Biochemist: Which surface of the target does this binder cover? The target is a MerR DNA-binding transcriptional regulator from Betaproteobacteria, and the design is a 70-residue minibinder.

Target: MTTLSIRQMARLSGLSAHTLRYYEDIGLIDPVARSSSGHRCYGEHDQRWIAFLLRLRATGMPIQDMLAYATLRRDGQQLDSVVRRQQMLQQHVLALENRLATLQDNLSVMRDKVAFYTGLASALQADAQPDSTGADHDQPSLPTRLEPPA

Starting design: MSLAERLHEELFLASPDDDFDDDGDDDGDDDYYSARVTLRNYRRIARRNPDLAPLVEEFIRALERELRAR

Predicted structure:
């Protein structure tokens, strides 16, 4: 069983010590156990919980929703709490899936733009080459698949 | 944006200038040091943001008690 000091927890999590204290102050993290010397000891449960909180924050959950989730977590395995936590996470997953789909659509548009300008640049370079015998007959005449430039 | 979201952002905008990097002081009490930094940050936030001050005043008082007990 490995416990971490507040300095070690800050290094591991990437959070500042004052953010860790703030999370404890507002109840996002339960009060952290203390050693016989009075120093904070972040146990394995604390470390896993903090890692999960960081995922929620990184995926865009507002702090108020994170607090509501933390409050429900303290009720443990009571049915009402488990059901509400599942509902909150399901809503979050749906929001993430929507953002992922939108990002994938935007990426597809950007890839199409890259392909269009790659082809245009190649065509312009071929026309700019001092190749006097270029055969214009060979150029394809099917541009209808490409969207016009924005 | 709620007051809680604003407070959270203010804490992340506060410099992460915790001085844990002064490695020559192994006798330093990390909890004492972090308490002092946290108190300074809360006080700065309260001064610069009067509408957030009520959210942090209880925390300020608790930190003052913690530091006094040492």
């Amino acid at each position: 069983m490995t416990t971490l000091s507040i300095r070690q927890m800050a290094r591991l999590s990437g959070l500042s010590a004052h953010t860790l204290r703030y999370y404890e102050d507002i109840g996002l993290i339960d009060p952290v156990a203390r050693s016989s010397s009075g120093h904070r000891c972040y146990g394995e449960h604390d470390q896993r919980w903090i890692a999960f909180l960081l995922r929620l924050r990184a995926t865009g959950m507002p702090i108020q929703d994170m607090l509501a989730y933390a409050t429900l977590r303290r009720d443990g395995q009571q049915l009402d709490s488990v059901v509400r936590r599942q509902q909150m996470l399901q809503q979050h997953v749906l929001a993430l899936e929507n953002r992922l789909a939108t990002l994938q659509d935007n990426l597809s548009v950007m890839r199409d733009k890259v392909a269009f300008y790659t082809g245009l640049a190649s065509a312009l370079q071929a026309d700019a080459q001092p190749d006097s015998t270029g055969a214009d007959h060979d150029q394809p005449s099917l541009p209808t698949r490409l969207e016009p430039p924005a | 944006m709620s007051l809680a979201e604003r407070l959270h952002e203010e804490l992340f905008l506060a410099s992460p200038d915790d001085d844990f990097d002064d490695d020559g002081d192994d006798d330093g009490d990390d909890d004492y040091y972090s308490a002092r930094v946290t108190l300074r940050n809360y006080r700065r936030i309260a001064r610069r943001n009067p509408d957030l001050a009520p959210l942090v005043e209880e925390f300020i008082r608790a930190l003052e008690r913690e530091l006094r007990a040492r």

Structural biologist: It covers a mostly helical surface with the target's H18, R21 and Y22 in the middle. To one side lie Y23, R57 and I63, and to the other a basic patch of R7, H39 and R40. Binder helix 1 takes the Y23 side, helix 2 runs from the basic patch across H18, and helix 3 reaches the target's R21, D25 and I26. All structures and binding outcomes here are computed, not measured.

Biochemist: What does the binder edit D30T do?

Structural biologist: Predicted affinity falls. D30, on helix 2, rests against target R7 and forms a salt bridge with it. Threonine has no charge to offer the arginine, which probably explains the loss, although the mutant cannot be placed reliably on the target. D30 stays.

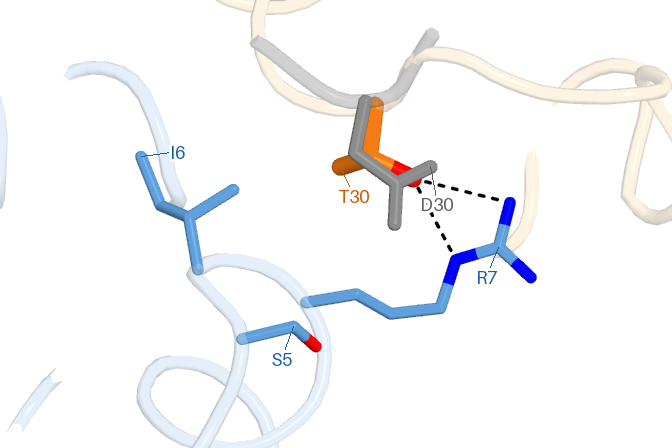
D30T beside target S5, I6 and R7, with the old side chain gray, the new one orange and target residues blue. Here and below, any dashes link polar atoms that lie close in one sampled model; the description keeps to bonds found in a majority of the models.

Biochemist: And A4Q together with F12I, both on helix 1?

Structural biologist: Predicted affinity rises, and this mutant becomes the working design. A4 touches only target Q64, whereas the longer glutamine also reaches I63 and hydrogen bonds to Y22. F12 lies against target L15, T19 and R57, and the smaller isoleucine keeps just T19. Binder E5 also gains a salt bridge to target R57. The edits arrive together, so neither can take the credit alone.

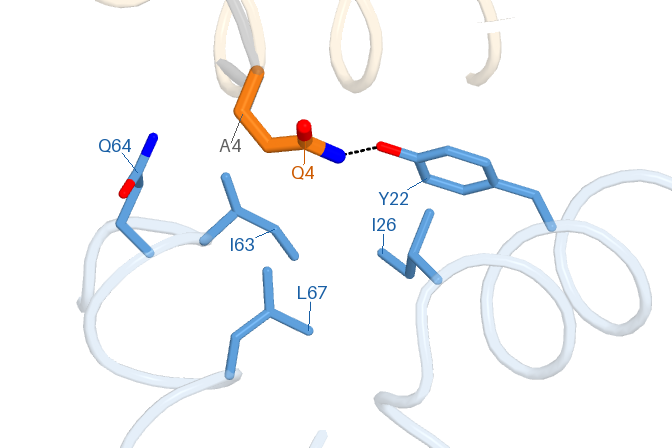
A4Q with target Y22, I26, I63, Q64 and L67.

Biochemist: How does N41V fare, on helix 2?

Structural biologist: It brings a large fall in predicted affinity and is set aside. N41 only grazes target H18 in the working design, and the mutant has no dependable bound arrangement. So faint a contact doesn't explain so large an effect.

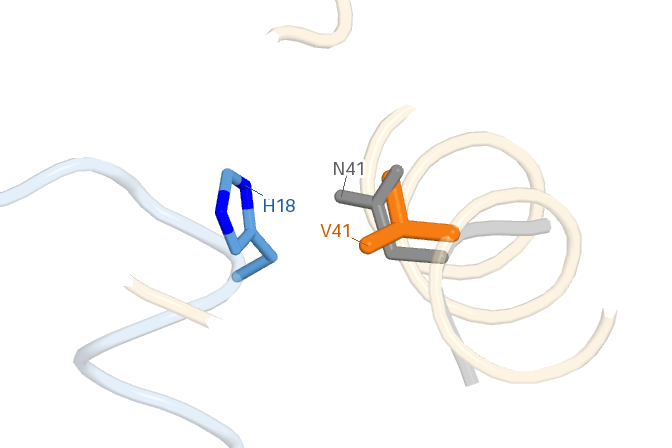
N41V laid onto the earlier design's pose, beside target H18.

Biochemist: What about A62G, on helix 3?

Structural biologist: Predicted affinity falls, so the alanine is retained. Neither residue has a lasting contact with the target, and the interface offers no explanation.

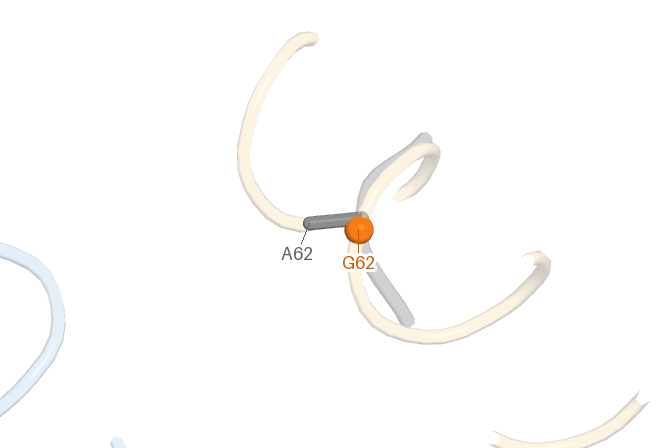
A62G, with no target residue close enough to draw.

Biochemist: And E58P, on the same helix?

Structural biologist: Here too predicted affinity falls. Neither glutamate nor proline engages the target, and a new contact between binder D19 and target S16 doesn't rescue the mutant. Proline lacks the backbone NH that a helix uses for hydrogen bonding, so it may disturb helix 3.

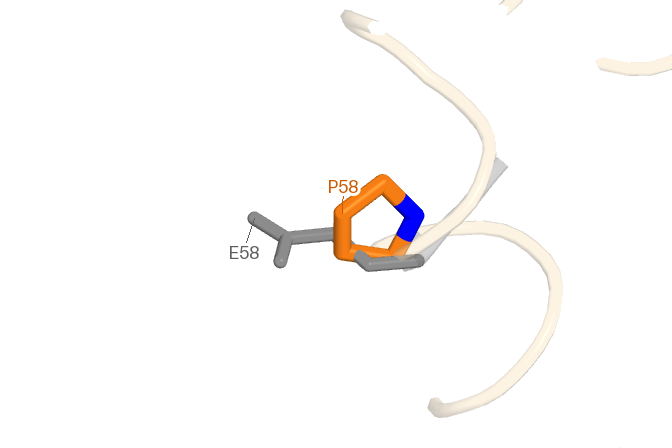
E58P, with no target residue within drawing range.

Biochemist: What happens with D31Y?

Structural biologist: Predicted affinity falls steeply. D31, near the start of helix 2, forms salt bridges with target R21 and R40, sits against H39, and makes hydrogen bonds involving backbone atoms with both arginines. Tyrosine removes the charge and adds a bulky ring, which probably breaks up that network. How the mutant would sit is uncertain.

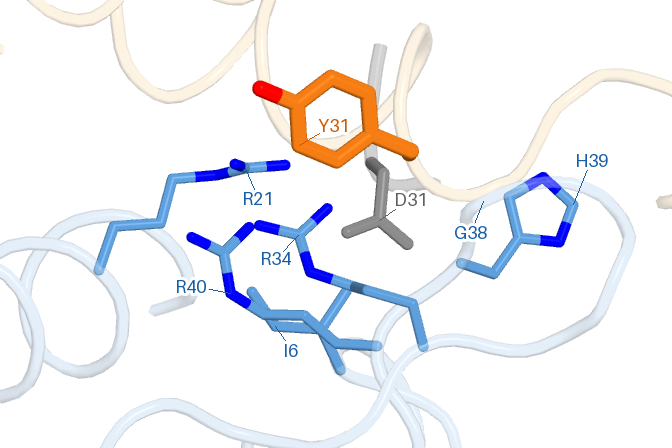
D31Y among target I6, R21, H39 and R40.

Biochemist: How about E66G?

Structural biologist: That also gives a large fall in predicted affinity, with no trustworthy placement of the binder. E66 ties helix 3 to target R21 through a salt bridge. Glycine has no side chain to make that link, which is the likely cost.

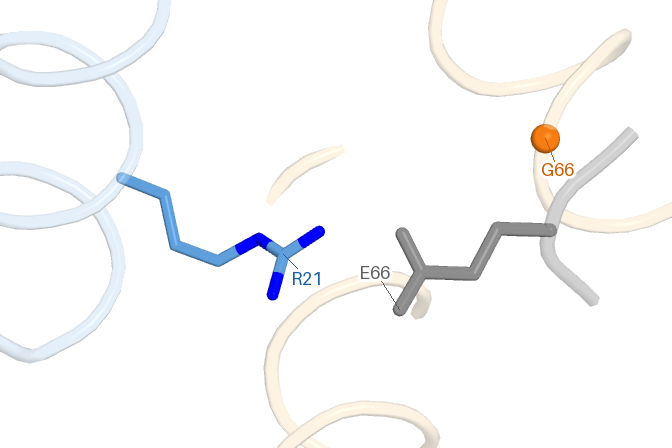
E66G beside target R21.

Biochemist: Back on helix 1, what does L7A do?

Structural biologist: Predicted affinity falls sharply. L7 lies against the ring of target Y22, a good partner for a nonpolar side chain. Alanine is presumably too short to cover the ring, though the modelled complex is too uncertain to show that.

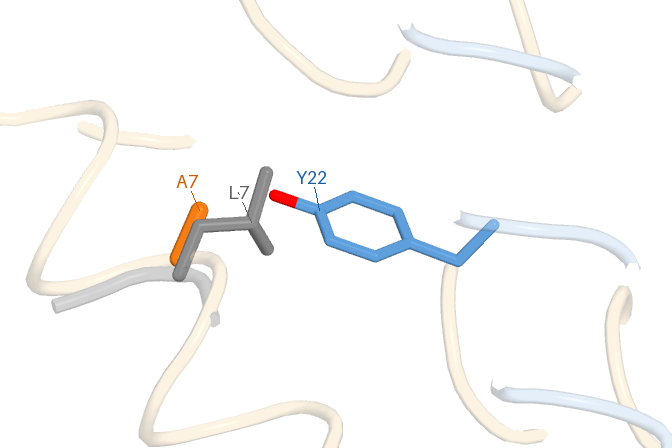
L7A beside target Y22.

Biochemist: And H8R combined with A35I?

Structural biologist: Predicted affinity falls a long way, and no clear binding mode emerges. H8, on helix 1, nestles among target Y22, Y23, R57 and I63, hydrogen bonding to Y23 and R57. Arginine would bring a longer, positive side chain next to target R57. A35, on helix 2, only brushes target R21, but isoleucine could crowd it. Either edit or both may be responsible, and neither is kept.

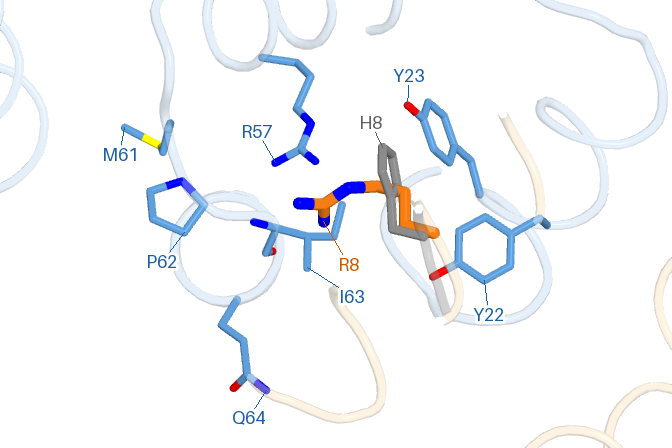
H8R laid onto the earlier design's pose, among target Y22, Y23, R57 and I63.

Biochemist: What comes of T38S, on helix 2?

Structural biologist: Predicted affinity rises, and T38S joins A4Q and F12I in the working design. Threonine touches target H18 and R21, while serine, one methyl group smaller, touches only H18. The neighbours rearrange: binder Y42 moves its packing from target Y22 to H18, and binder F59 picks up Y22. Binder H8 loses its contact with Y22, and L11 its backbone hydrogen bond to H18. The smaller side chain may let the helices settle more comfortably, but no single contact accounts for the gain.

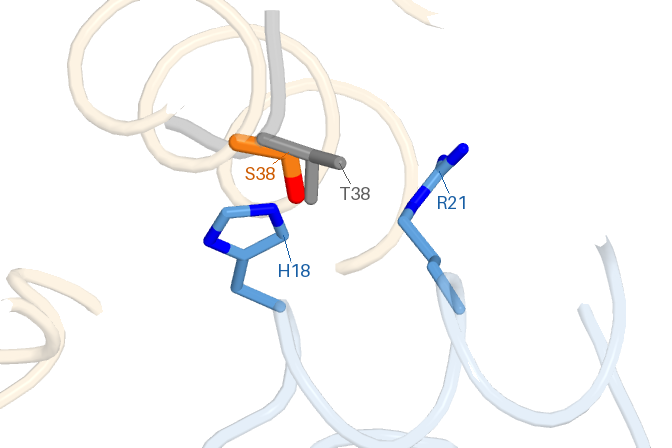
T38S with target H18 and R21.

Biochemist: What does L7I give?

Structural biologist: A large fall in predicted affinity, even though isoleucine still meets target Y22. The start of helix 1 shifts its contacts: binder S2 reaches target Q64, while Q4 trades target I63 for L67 and gains a backbone hydrogen bond to Y22. Taken with L7A, this suggests that leucine's particular shape matters, and that being nonpolar is not enough.

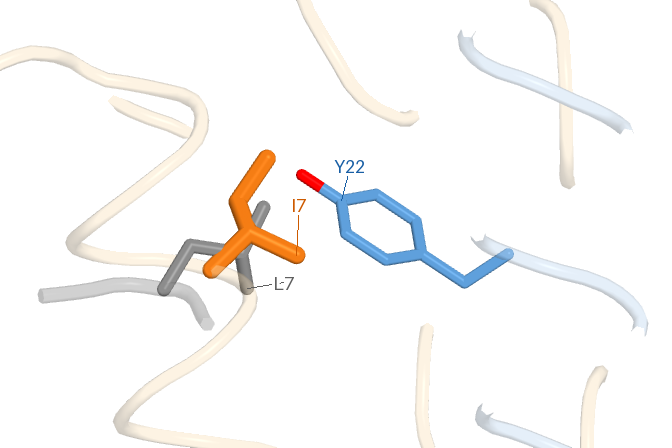
L7I beside target Y22.

Biochemist: And D18S with D29E, in the binder's long loop?

Structural biologist: Predicted affinity falls heavily. Position 18 has no persistent target contact either way, and glutamate at 29 loses a glancing touch on target H39. Elsewhere, binder Q4 and S38 gain hydrogen bonds to target Y22 and H18 respectively, and binder Y42 regains Y22. The contacts don't explain this result, and the two edits can't be separated. Both aspartates stay.

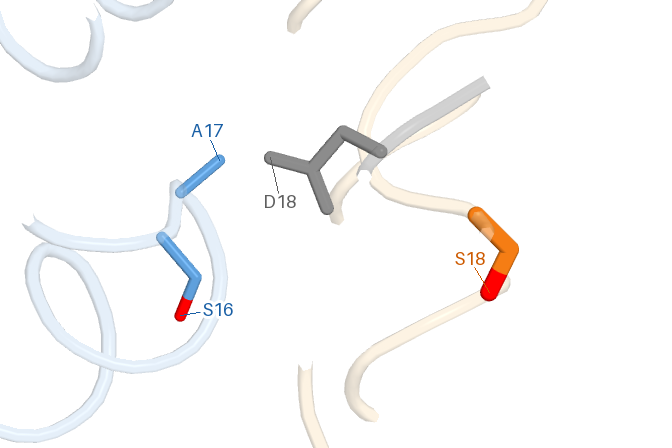
D18S near target S16 and A17.

Biochemist: What does N41V do on the present working design?

Structural biologist: This time predicted affinity rises, and the edit is carried forward. Here N41 both touches and hydrogen bonds to target H18. Valine gives up the hydrogen bond but keeps the packing. Binder L11 recovers its backbone hydrogen bond to H18, while binder Y42 loses contact with that histidine. Only T38S distinguishes this mutant from the earlier N41V mutant, so the effect depends on position 38. Perhaps serine, one helical turn away, leaves room for the branched valine.

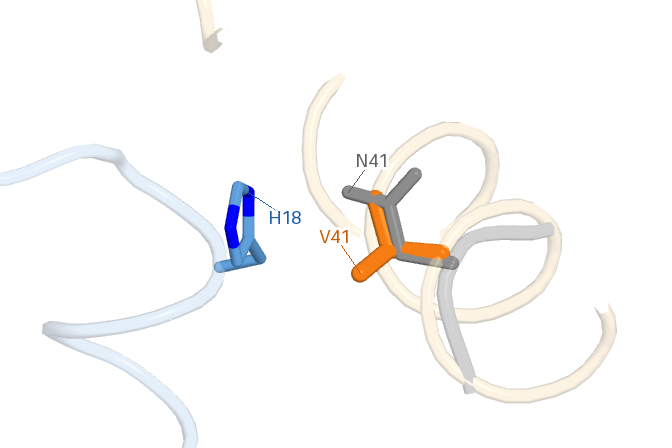
N41V beside target H18.

Biochemist: And A62G on this background?

Structural biologist: Predicted affinity is about level, so the working design stands. Position 62 still makes no regular contact with the target, and a salt bridge from binder D22 to target R11 disappears at no evident cost. The contacts don't reveal why glycine is tolerated here but not earlier.

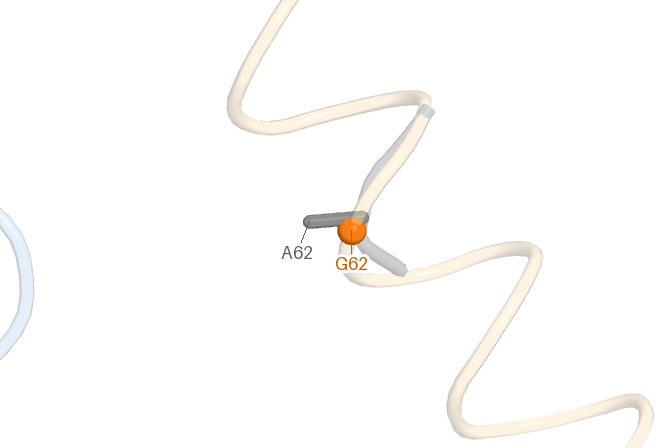
A62G, with no target residue near enough to show.

Biochemist: How does D31S turn out?

Structural biologist: Predicted affinity falls markedly. Serine only skims target R21 and H39, losing aspartate's hydrogen bonds and its salt bridge to R40. Binder D30 and S34 now touch target I6, and D29 touches H39, but binder F20 leaves target R7 and D22 loses R11. With both a small and a large neutral residue faring badly, the carboxylate looks important.

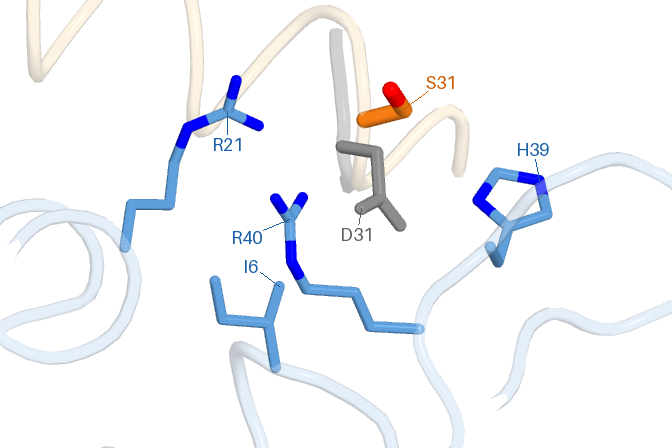
D31S among target I6, R21, H39 and R40.

Biochemist: What about M1P together with A62G?

Structural biologist: There is no real change in predicted affinity, and the pair isn't adopted. Neither the binder's first residue nor position 62 holds on to the target, before or after. The bridge from binder D22 to target R11 goes again, as with A62G alone.

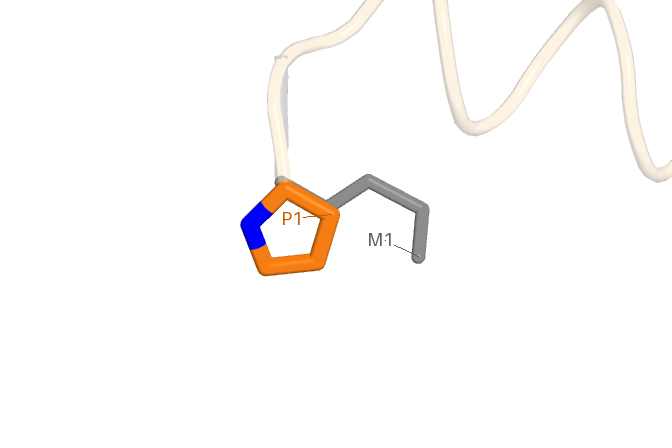
M1P, with no target residue close enough to draw.

Biochemist: And D31N?

Structural biologist: Predicted affinity falls, though less than with serine. Asparagine has nearly aspartate's shape and hydrogen bonds to target R40 and the backbone of G38, but it cannot form the salt bridge. Binder Y33 takes over from F20 against target R7, S34 gains target I6, and D22 loses target R11. Hydrogen bonding seems to replace only part of what the charged group provides, so D31 stays.

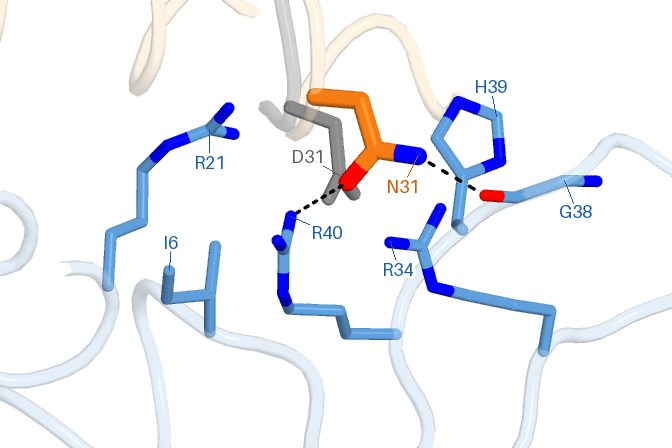
D31N among target R21, G38, H39 and R40.

Biochemist: What is the effect of H8Q?

Structural biologist: Predicted affinity falls greatly, and the binder's position becomes uncertain. In the working design, H8 hydrogen bonds to target Y23 and fits against Y23, R57 and I63. Glutamine can form hydrogen bonds too, so what it lacks is probably the flat ring that combines packing with a well-aimed polar atom.

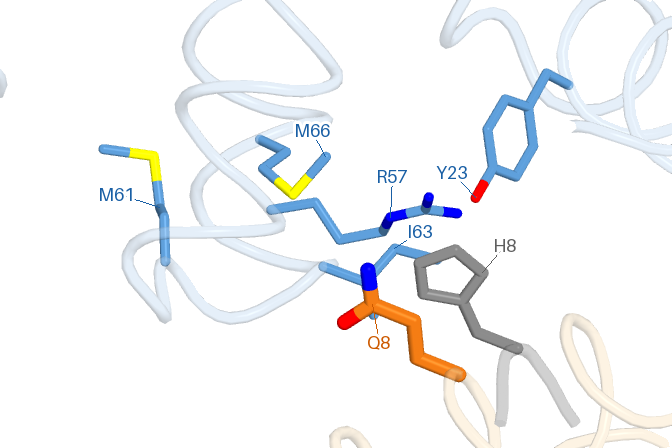
H8Q among target Y23, R57 and I63.

Biochemist: And V56A with A62G, both on helix 3?

Structural biologist: Predicted affinity holds roughly steady, and the working design is unchanged. Neither position contacts the target consistently, with the old residues or the new. Binder H8 regains target Y22 and binder D22 loses target R11, with little net effect.

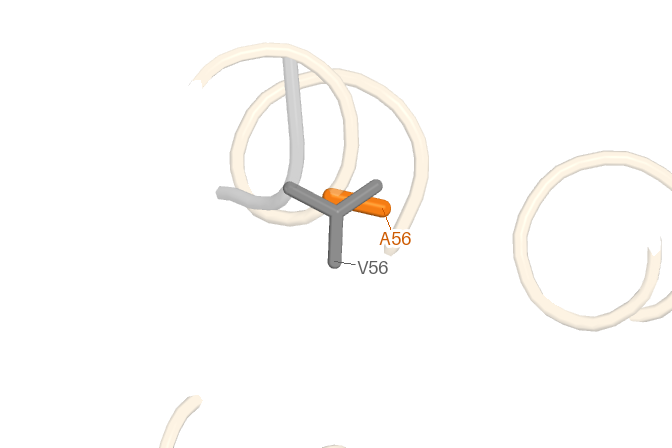
V56A, with no target residue within drawing range.

Biochemist: Which design comes out best overall?

Structural biologist: The one carrying A4Q, F12I, T38S and N41V. Its predicted affinity is far above that of the start, and its interface is modelled with confidence.

Final design: MSLQERLHEELILASPDDDFDDDGDDDGDDDYYSARVSLRVYRRIARRNPDLAPLVEEFIRALERELRAR

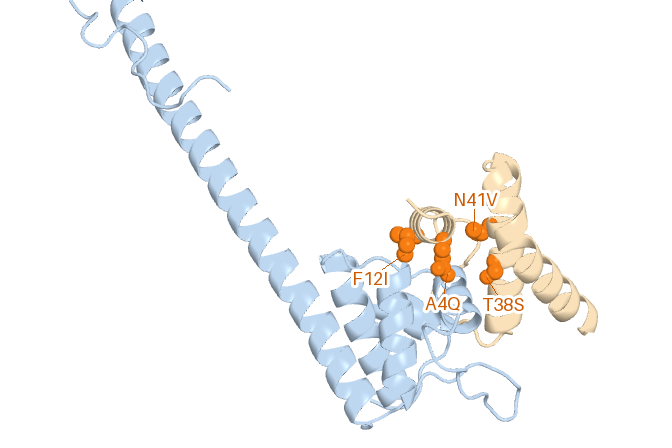
The whole final complex, with the target pale blue, the binder pale orange and side chains that differ from the start as orange spheres.

Biochemist: So what does this target want from a binder?

Structural biologist: The predictions favor acidic side chains facing its arginines: binder D30 at target R7, D31 at R40, and E66 at R21. Not every salt bridge counts equally, since the one from binder D22 to target R11 appears dispensable. On helix 1 they favor specific shapes, with leucine at 7 against target Y22 and histidine at 8 against Y23, R57 and I63. Glutamine at 4 and isoleucine at 12 are favored as a pair. Over target H18 they favor a small serine at 38, and valine at 41 only with that serine in place.

They count against neutral replacements at binder positions 30, 31 and 66, and against even conservative swaps such as L7I and H8Q. Proline within helix 3 and the loop pair D18S with D29E are also best avoided, since predicted affinity can fall through residues that have little or no contact with the target.